Engineer: The target is the CRISPR-associated endoribonuclease Cas2 from Rhabdonatronobacter sediminivivens, and the binder is a nanobody, numbered sequentially along its chain.

Target: MAQRLLHVICYDISASRIRGRVAARLEARGVRVQRSVYELWLTTAQARRLGKELSGMLAPGDSLRIYPLSNRSLDRVQTKGPGLAPRALGDVLLF

Starting design: QVQLVESGGGLVQAGGSLRLSCAASGRTFRAYDMGWFRQAQGKEREFVATIDYLDSTAYYTNSVKGRFTISRDDATNTVYLQMNSLKPEDTAIYYCAAQRPTGPYPGTKPEDYNYWGQGTQVTVSS

Computed backbone of the complex, before any changes:
């Protein structure tokens, strides 16, 4: 049984259409923790497959980073401030 | 909020097969590990199978390995349990359950799961 780690997925995407597609893919399965930052529990194989899929959606100049957190690192994560506001139906705020 | 409804239970002879379905509605189905549990009369609810939210990786309790297959269809928000080579000891109420992934492995205890169906009876006669 392959073990999952929490992964932090961050992106910087210029075009709104591409940014929206990436955000939708991540929001369907994970937790949005900041405007362009998601957290997902993934095995190494799952993270590699997701990274390949998302990378294929990017334009030149866009970037994507996927950070696995060991269980020790996860225990040391600090959370400050309020969470993100919920998205309004009818107006999609994509970052 | 996820709402779960099981179906497909019934009476079947030993050695027979049965397919259970679990229809999910509400929040995004694709974010959940899905599981099947069962409870025989007079016993505690026990783990049967779970299926990973991202791929079809599945885990089974030892007594059903090789006989039961869990699967999911994200397009229809449905989880299945194909039960083959049924035995009288498989008689139980079968429950569909859902949890968000929060740790290194899908949960195998009832307290790991946040959402439950009402159950469907499976009775295996000799």
């Amino acid at each position: 049984m392959a073990q999952r780690l929490l992964h932090v997925i961050c992106y910087d995407i210029s075009a709104s259409r591409i940014r929206g597609r990436v955000a939708a893919r991540l929001e369907a399965r994970g937790v949005r923790v900041q405007r362009s930052v998601y957290e997902l529990w993934l095995t190494t194989a799952q993270a590699r497959r997701l990274g390949k899929e998302l990378s294929g959606m990017l334009a030149p100049g866009d970037s994507l980073r996927i950070y696995p957190l060991s269980n020790r690192s996860l225990d040391r994560v600090q959370t400050k401030g309020p969470g993100l506001a919920p998205r309004a139906l009818g107006d999609v705020l994509l970052f | 909020q996820v709402q779960l409804v099981e179906s497909g239970g019934g009476l079947v002879q030993a050695g027979g097969s049965l397919r259970l379905s679990c229809a999910a509605s509400g929040r995004t189905f694709r974010a959940y590990d899905m599981g099947w549990f069962r409870q025989a009369q007079g016993k505690e609810r026990e783990f049967v199978a779970t299926i990973d939210y991202l791929d079809s990786t599945a885990y089974y309790t030892n007594s059903v390995k090789g006989r039961f297959t869990i699967s999911r269809d994200d397009a229809t928000n449905t989880v299945y349990l194909q039960m083959n080579s049924l035995k009288p000891e498989d008689t139980a109420i079968y429950y569909c359950a859902a949890q968000r992934p929060t740790g290194p492995y899908p949960g195998t205890k009832p307290e790991d799961y946040n959402y439950w169906g009402q159950g469907t009876q499976v009775t295996v006669s000799s």

How does it sit?

Analyst: Every structure and binding outcome here comes from computation rather than experiment. The binder's CDR1 meets target Ala28 and Arg29, CDR2 reaches the helical Gln46 and Arg49, and CDR3 lies along Met1 to Arg4 and against Trp41. Binder Asp33 and Asp52 form salt bridges with target Arg4.

Engineer: Take Thr28 to Trp with Tyr53 to Glu. Thr28 touches target Ala28, while Tyr53 lies against Arg4 and Arg29 and hydrogen-bonds to Trp41's backbone.

Analyst: Predicted binding is reduced. Trp28 finds no steady partner, Glu53 pairs with target Arg25, and the pose shifts. The new salt bridge may not repay the tyrosine's lost contacts.

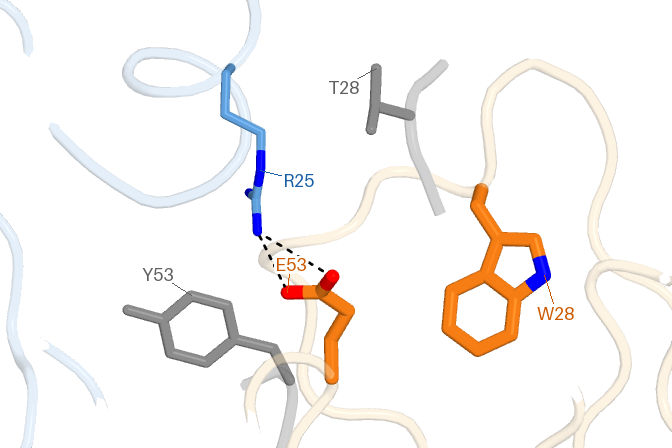
Tyr53 to Glu and Thr28 to Trp with target Arg25, the old binder overlaid on the new pose (old side chains gray, new orange, target blue). Only one of the repeated predictions is pictured each time, with dashes for its possible hydrogen bonds; a bond that most other predictions lack is treated as absent in the text.

Engineer: What about Leu54 to Phe with Asn114 to Pro? Leu54 rests against target Arg29 and Gln46; Asn114 has no steady contact.

Analyst: That improves predicted binding, and both changes enter the parent sequence. Phe54 keeps those neighbors and adds target Leu42 and Leu50, suggesting the larger ring fills a hydrophobic patch. Pro114 makes no steady contact, though an indirect contribution is possible.

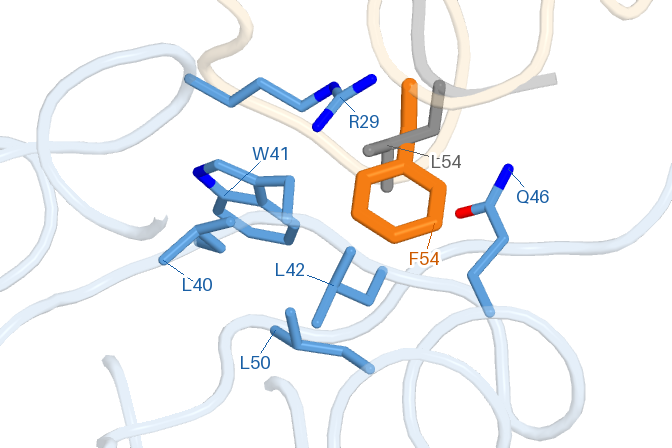
Leu54 to Phe among target Arg29, Leu42, Gln46 and Leu50.

Engineer: And Asp52 to His with Ala58 to Ile? Besides pairing with target Arg4, Asp52 hydrogen-bonds to Gln46. Ala58 has no steady partner.

Analyst: Predicted binding is sharply reduced, and the binder cannot be placed reliably. Losing the negative charge beside Arg4 is a plausible cause, but Ile58 could contribute.

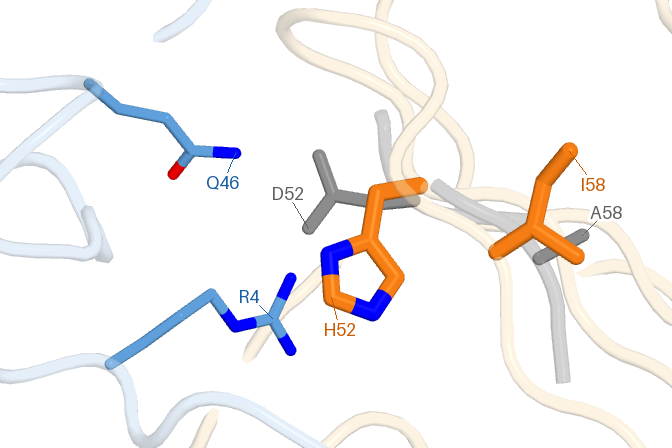
Asp52 to His and Ala58 to Ile, with target Arg4 and Gln46.

Engineer: Consider Asp33 to Glu with Pro106 to Trp. Both old residues touch target Arg4, and Pro106 also meets Met1.

Analyst: The pair reduces predicted binding. Glu33 keeps the salt bridge, and Trp106 adds a hydrogen bond to target Ala2's backbone. However, binder Pro104 loses Gln3 and Tyr105 loses Met1, so the extra bulk may unsettle CDR3.

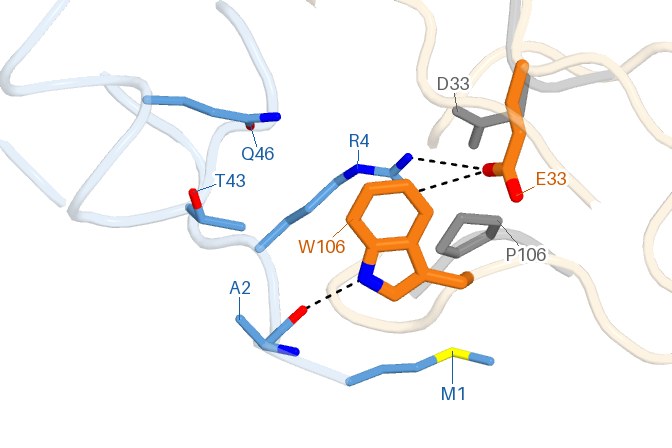
Pro106 to Trp and Asp33 to Glu near target Met1, Ala2 and Arg4.

Engineer: How about Asp52 to Tyr with Tyr105 to Arg? Asp52 engages target Arg4 and Gln46; Tyr105 covers Met1 and Gln3, its backbone bonding to Arg4.

Analyst: Predicted binding is greatly reduced. Tyr52 touches Met1 and Arg4 and bonds to Ala2's backbone, but the salt bridge and Gln46 bond are gone. Arg105 retains only Gln3. Trading an acid away while adding a positive charge probably suits the Arg4 region poorly.

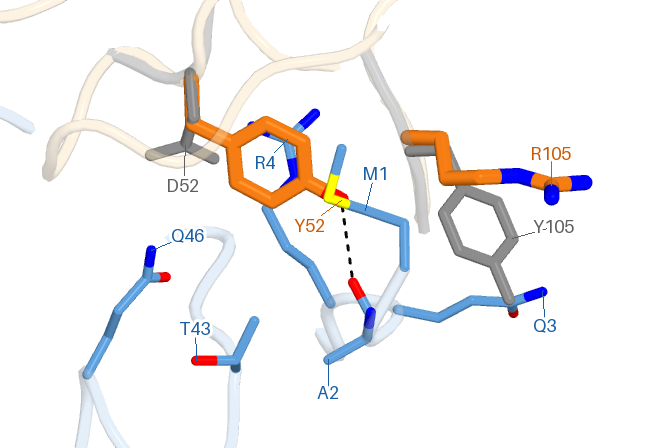
Asp52 to Tyr and Tyr105 to Arg beside target Met1 to Arg4 and Gln46.

Engineer: What of Asp55 to His with Gly103 to Leu? Asp55 hydrogen-bonds to target Gln46 and pairs with Arg49, while Gly103's backbone bonds to Arg4.

Analyst: Predicted binding is severely reduced, with no dependable placement emerging. Histidine lacks the charge that complements Arg49, and leucine may restrict a backbone that needs glycine's freedom. Either could be responsible.

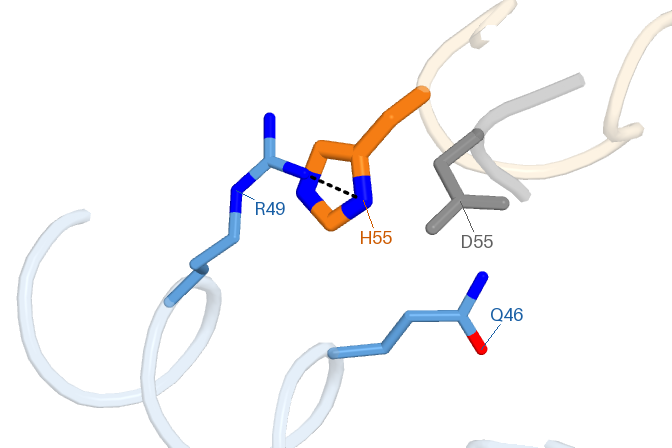
Asp55 to His with target Gln46 and Arg49.

Engineer: Take Pro104 to Phe with Tyr105 to Asp. Pro104 touches target Gln3 and Trp41, Tyr105 touches Met1 and Gln3, and both backbones bond to Arg4.

Analyst: Here predicted binding is reduced a great deal. Phe104 loses Trp41, while Asp105 gives up Gln3 and Arg4 and bonds to Ala2's backbone. CDR3's fit along this segment apparently suffers.

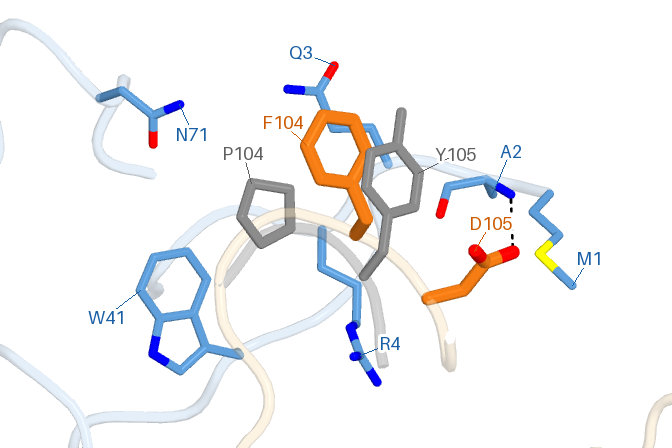
Pro104 to Phe and Tyr105 to Asp beside target Met1 to Arg4 and Trp41.

Engineer: And Arg30 to Tyr with Gly103 to Ser? Arg30 only grazes target Ala28 and Arg29; Gly103 has its backbone bond to Arg4.

Analyst: This variant reduces predicted binding. Tyr30 settles against Ala28 and Ser103 keeps the bond, but binder Ala31 loses Arg29 and Pro101 loses Trp41. Those losses may outweigh a new salt bridge between binder Asp74 and target Arg29.

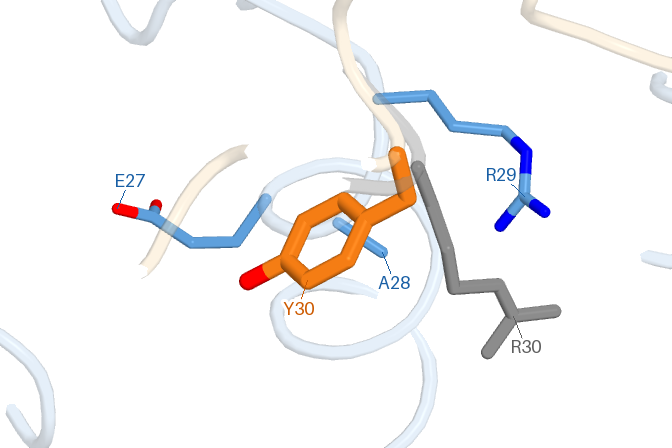
Arg30 to Tyr beside target Glu27, Ala28 and Arg29.

Engineer: What about Thr57 to Ser with Gly107 to Ala? Thr57 brushes target Met1, and Gly107 has no steady contact.

Analyst: Predicted binding is essentially unchanged, and the parent sequence stays. Ser57 still skims Met1 and Ala107 finds no partner, as one might expect of small changes at the periphery.

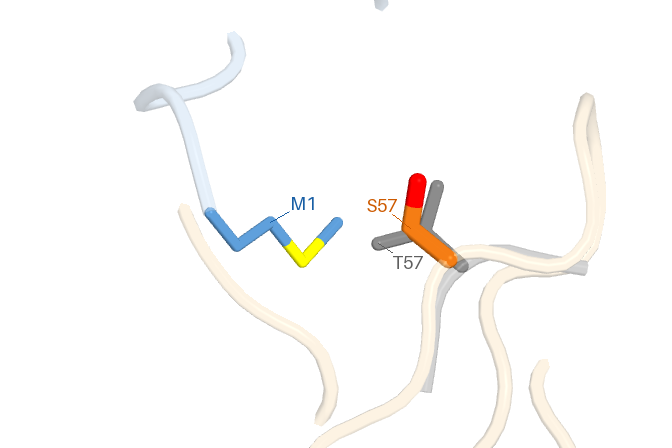
Thr57 to Ser near target Met1.

Engineer: Consider Ala31 to Ser with Asp55 to Pro. Ala31 rests on target Arg29, and Asp55 holds Gln46 and Arg49.

Analyst: Predicted binding is reduced. Ser31 makes a backbone bond to target Ala28 instead, and Pro55 one to Arg49. Proline cannot supply aspartate's salt bridge or side-chain hydrogen bond, which may explain the cost.

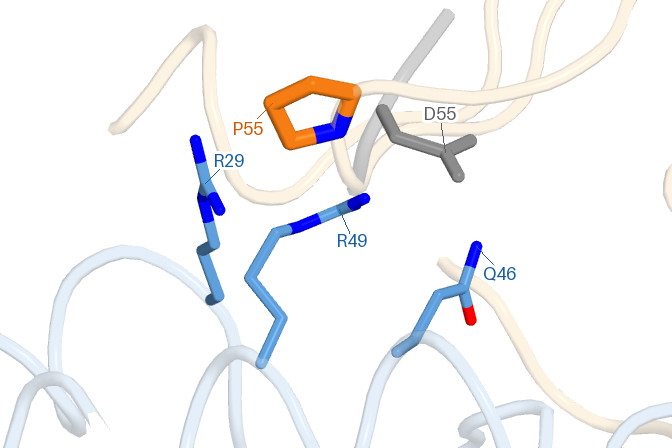
Asp55 to Pro with target Arg29, Gln46 and Arg49.

Engineer: How about Tyr53 to Trp with Tyr105 to Asp? Tyr53 touches target Arg29 and bonds to Trp41's backbone; Tyr105 meets Met1, Gln3 and Arg4.

Analyst: Together they reduce predicted binding heavily. Trp53 reaches target Leu42 but loses the Trp41 bond, and Asp105 has just a hydrogen bond to Gln3. Neighboring contacts also disappear, so both substitutions may matter.

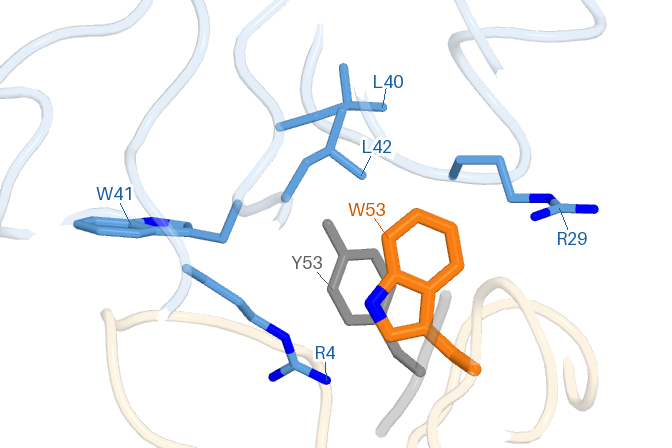
Tyr53 to Trp among target Arg29, Trp41 and Leu42.

Engineer: And Pro101 to Glu with Gly103 to Tyr? Pro101 leans on target Trp41, and Gly103's backbone bonds to Arg4.

Analyst: Predicted binding ends up reduced. Glu101 keeps Trp41 and both new residues make backbone bonds to Arg4, but the pose shifts and binder Tyr105 loses Gln3. Proline and glycine may help set this loop's shape.

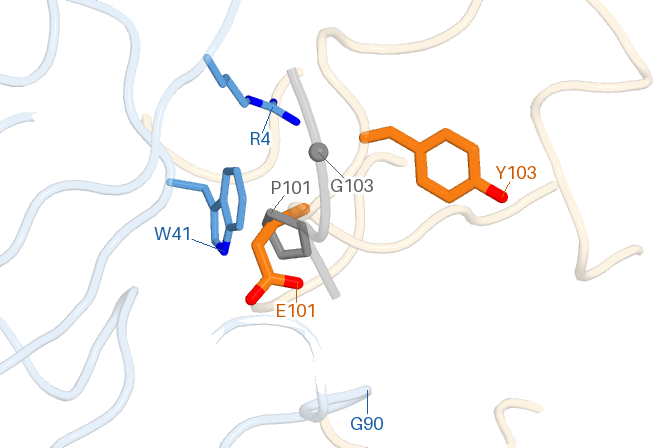
Pro101 to Glu and Gly103 to Tyr near target Arg4 and Trp41.

Engineer: What does Tyr53 to Leu do alone? The tyrosine has its contact with target Arg29 and its bond to Trp41's backbone.

Analyst: It greatly reduces predicted binding. Leu53 still touches Arg29 but cannot make the hydrogen bond, and binder Ala31 loses Arg29. Glutamate and tryptophan also lost that bond, suggesting that a well-placed hydroxyl matters here.

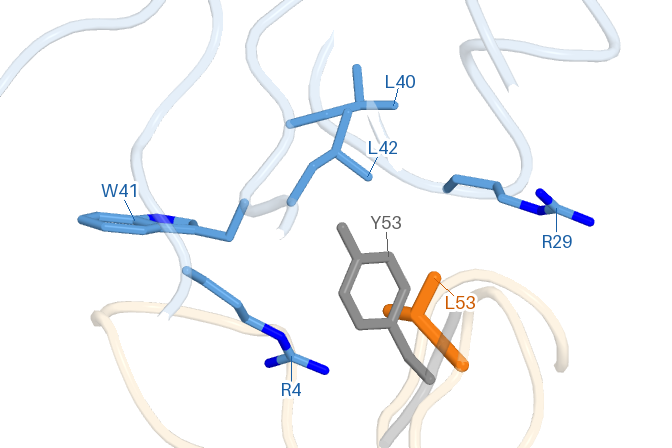
Tyr53 to Leu with target Arg4, Arg29 and Trp41.

Engineer: Take Arg27 to Lys with Pro104 to Phe. Arg27 has no steady partner; Pro104 meets target Gln3, Trp41 and Arg4's backbone.

Analyst: The outcome is reduced predicted binding. Phe104 keeps those contacts and adds target Leu5 and Asn71, while Lys27 stays unengaged. The contacts don't explain the decline, though proline's rigidity may be missed.

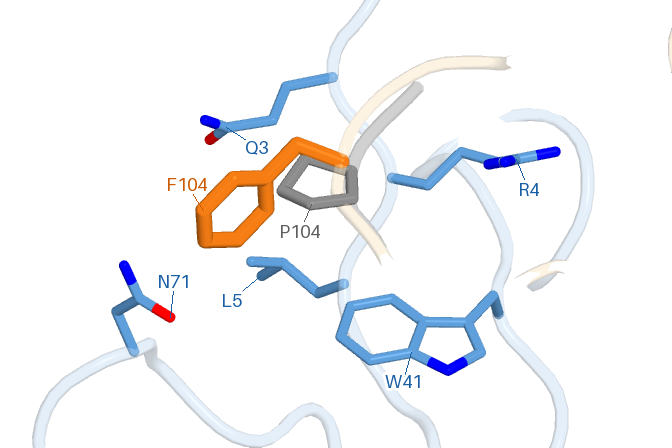
Pro104 to Phe among target Gln3, Arg4, Leu5, Trp41 and Asn71.

Engineer: What about Tyr59 to Ile alone? Tyr59 lies against target Met1.

Analyst: Predicted binding is improved, and Ile59 joins the parent sequence. It still touches Met1, which gains binder Asp52 as a neighbor and loses Tyr105, while Tyr53 now rests against target Trp41. The smaller nonpolar side chain may let Met1 settle more snugly.

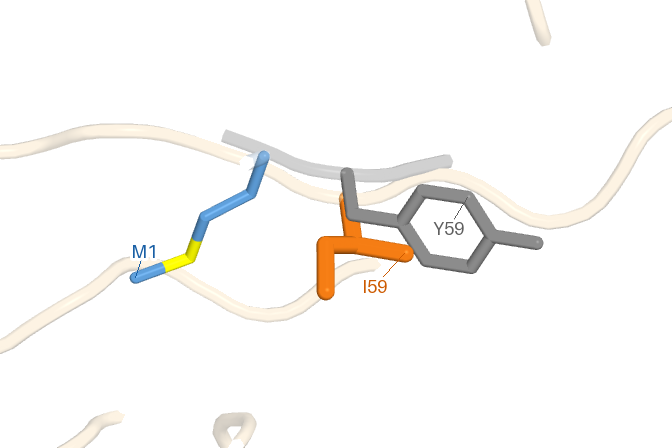
Tyr59 to Ile against target Met1.

Engineer: And Thr28 to Gly with Thr57 to Gln? Thr28 touches target Ala28, and Thr57 now touches Met1.

Analyst: The pair improves predicted binding, and both are kept. Gly28 gives up its contact, Gln57 stays against Met1, and binder Asp55 adds close packing with target Arg49. CDR2 may seat better, but neither change can be credited alone.

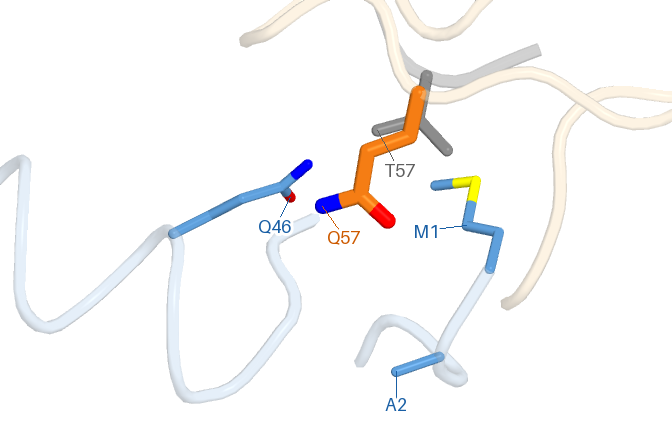
Thr57 to Gln near target Met1, Ala2 and Gln46.

Engineer: Which design comes out best overall?

Analyst: That one, with predicted binding greatly improved over the start. It carries Thr28 to Gly, Leu54 to Phe, Thr57 to Gln, Tyr59 to Ile and Asn114 to Pro.

Final design: QVQLVESGGGLVQAGGSLRLSCAASGRGFRAYDMGWFRQAQGKEREFVATIDYFDSQAIYTNSVKGRFTISRDDATNTVYLQMNSLKPEDTAIYYCAAQRPTGPYPGTKPEDYPYWGQGTQVTVSS

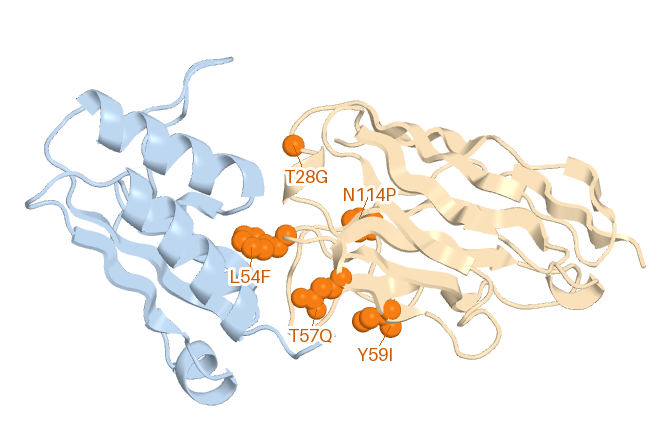
The whole final complex, with the target pale blue, the binder pale orange and the changed side chains as orange spheres.

Engineer: So what does this target want from a binder?

Analyst: The predictions favor acidic side chains facing its arginines: binder Asp33 and Asp52 for Arg4, and Asp55 for Arg49. They favor Tyr53 bonding to target Trp41's backbone, an aromatic ring at 54 reaching Leu42 and Leu50, and isoleucine at 59 against Met1. In CDR3 they favor keeping Pro101, Gly103, Pro104, Tyr105 and Pro106 along target Met1 to Arg4 and Trp41.

They disfavor replacing Tyr53, removing the acids at 52 or 55, putting charge at 105, or adding bulk to that CDR3 stretch. Of those cautions, only the first rests on an isolated change; the others are inferred from pairs.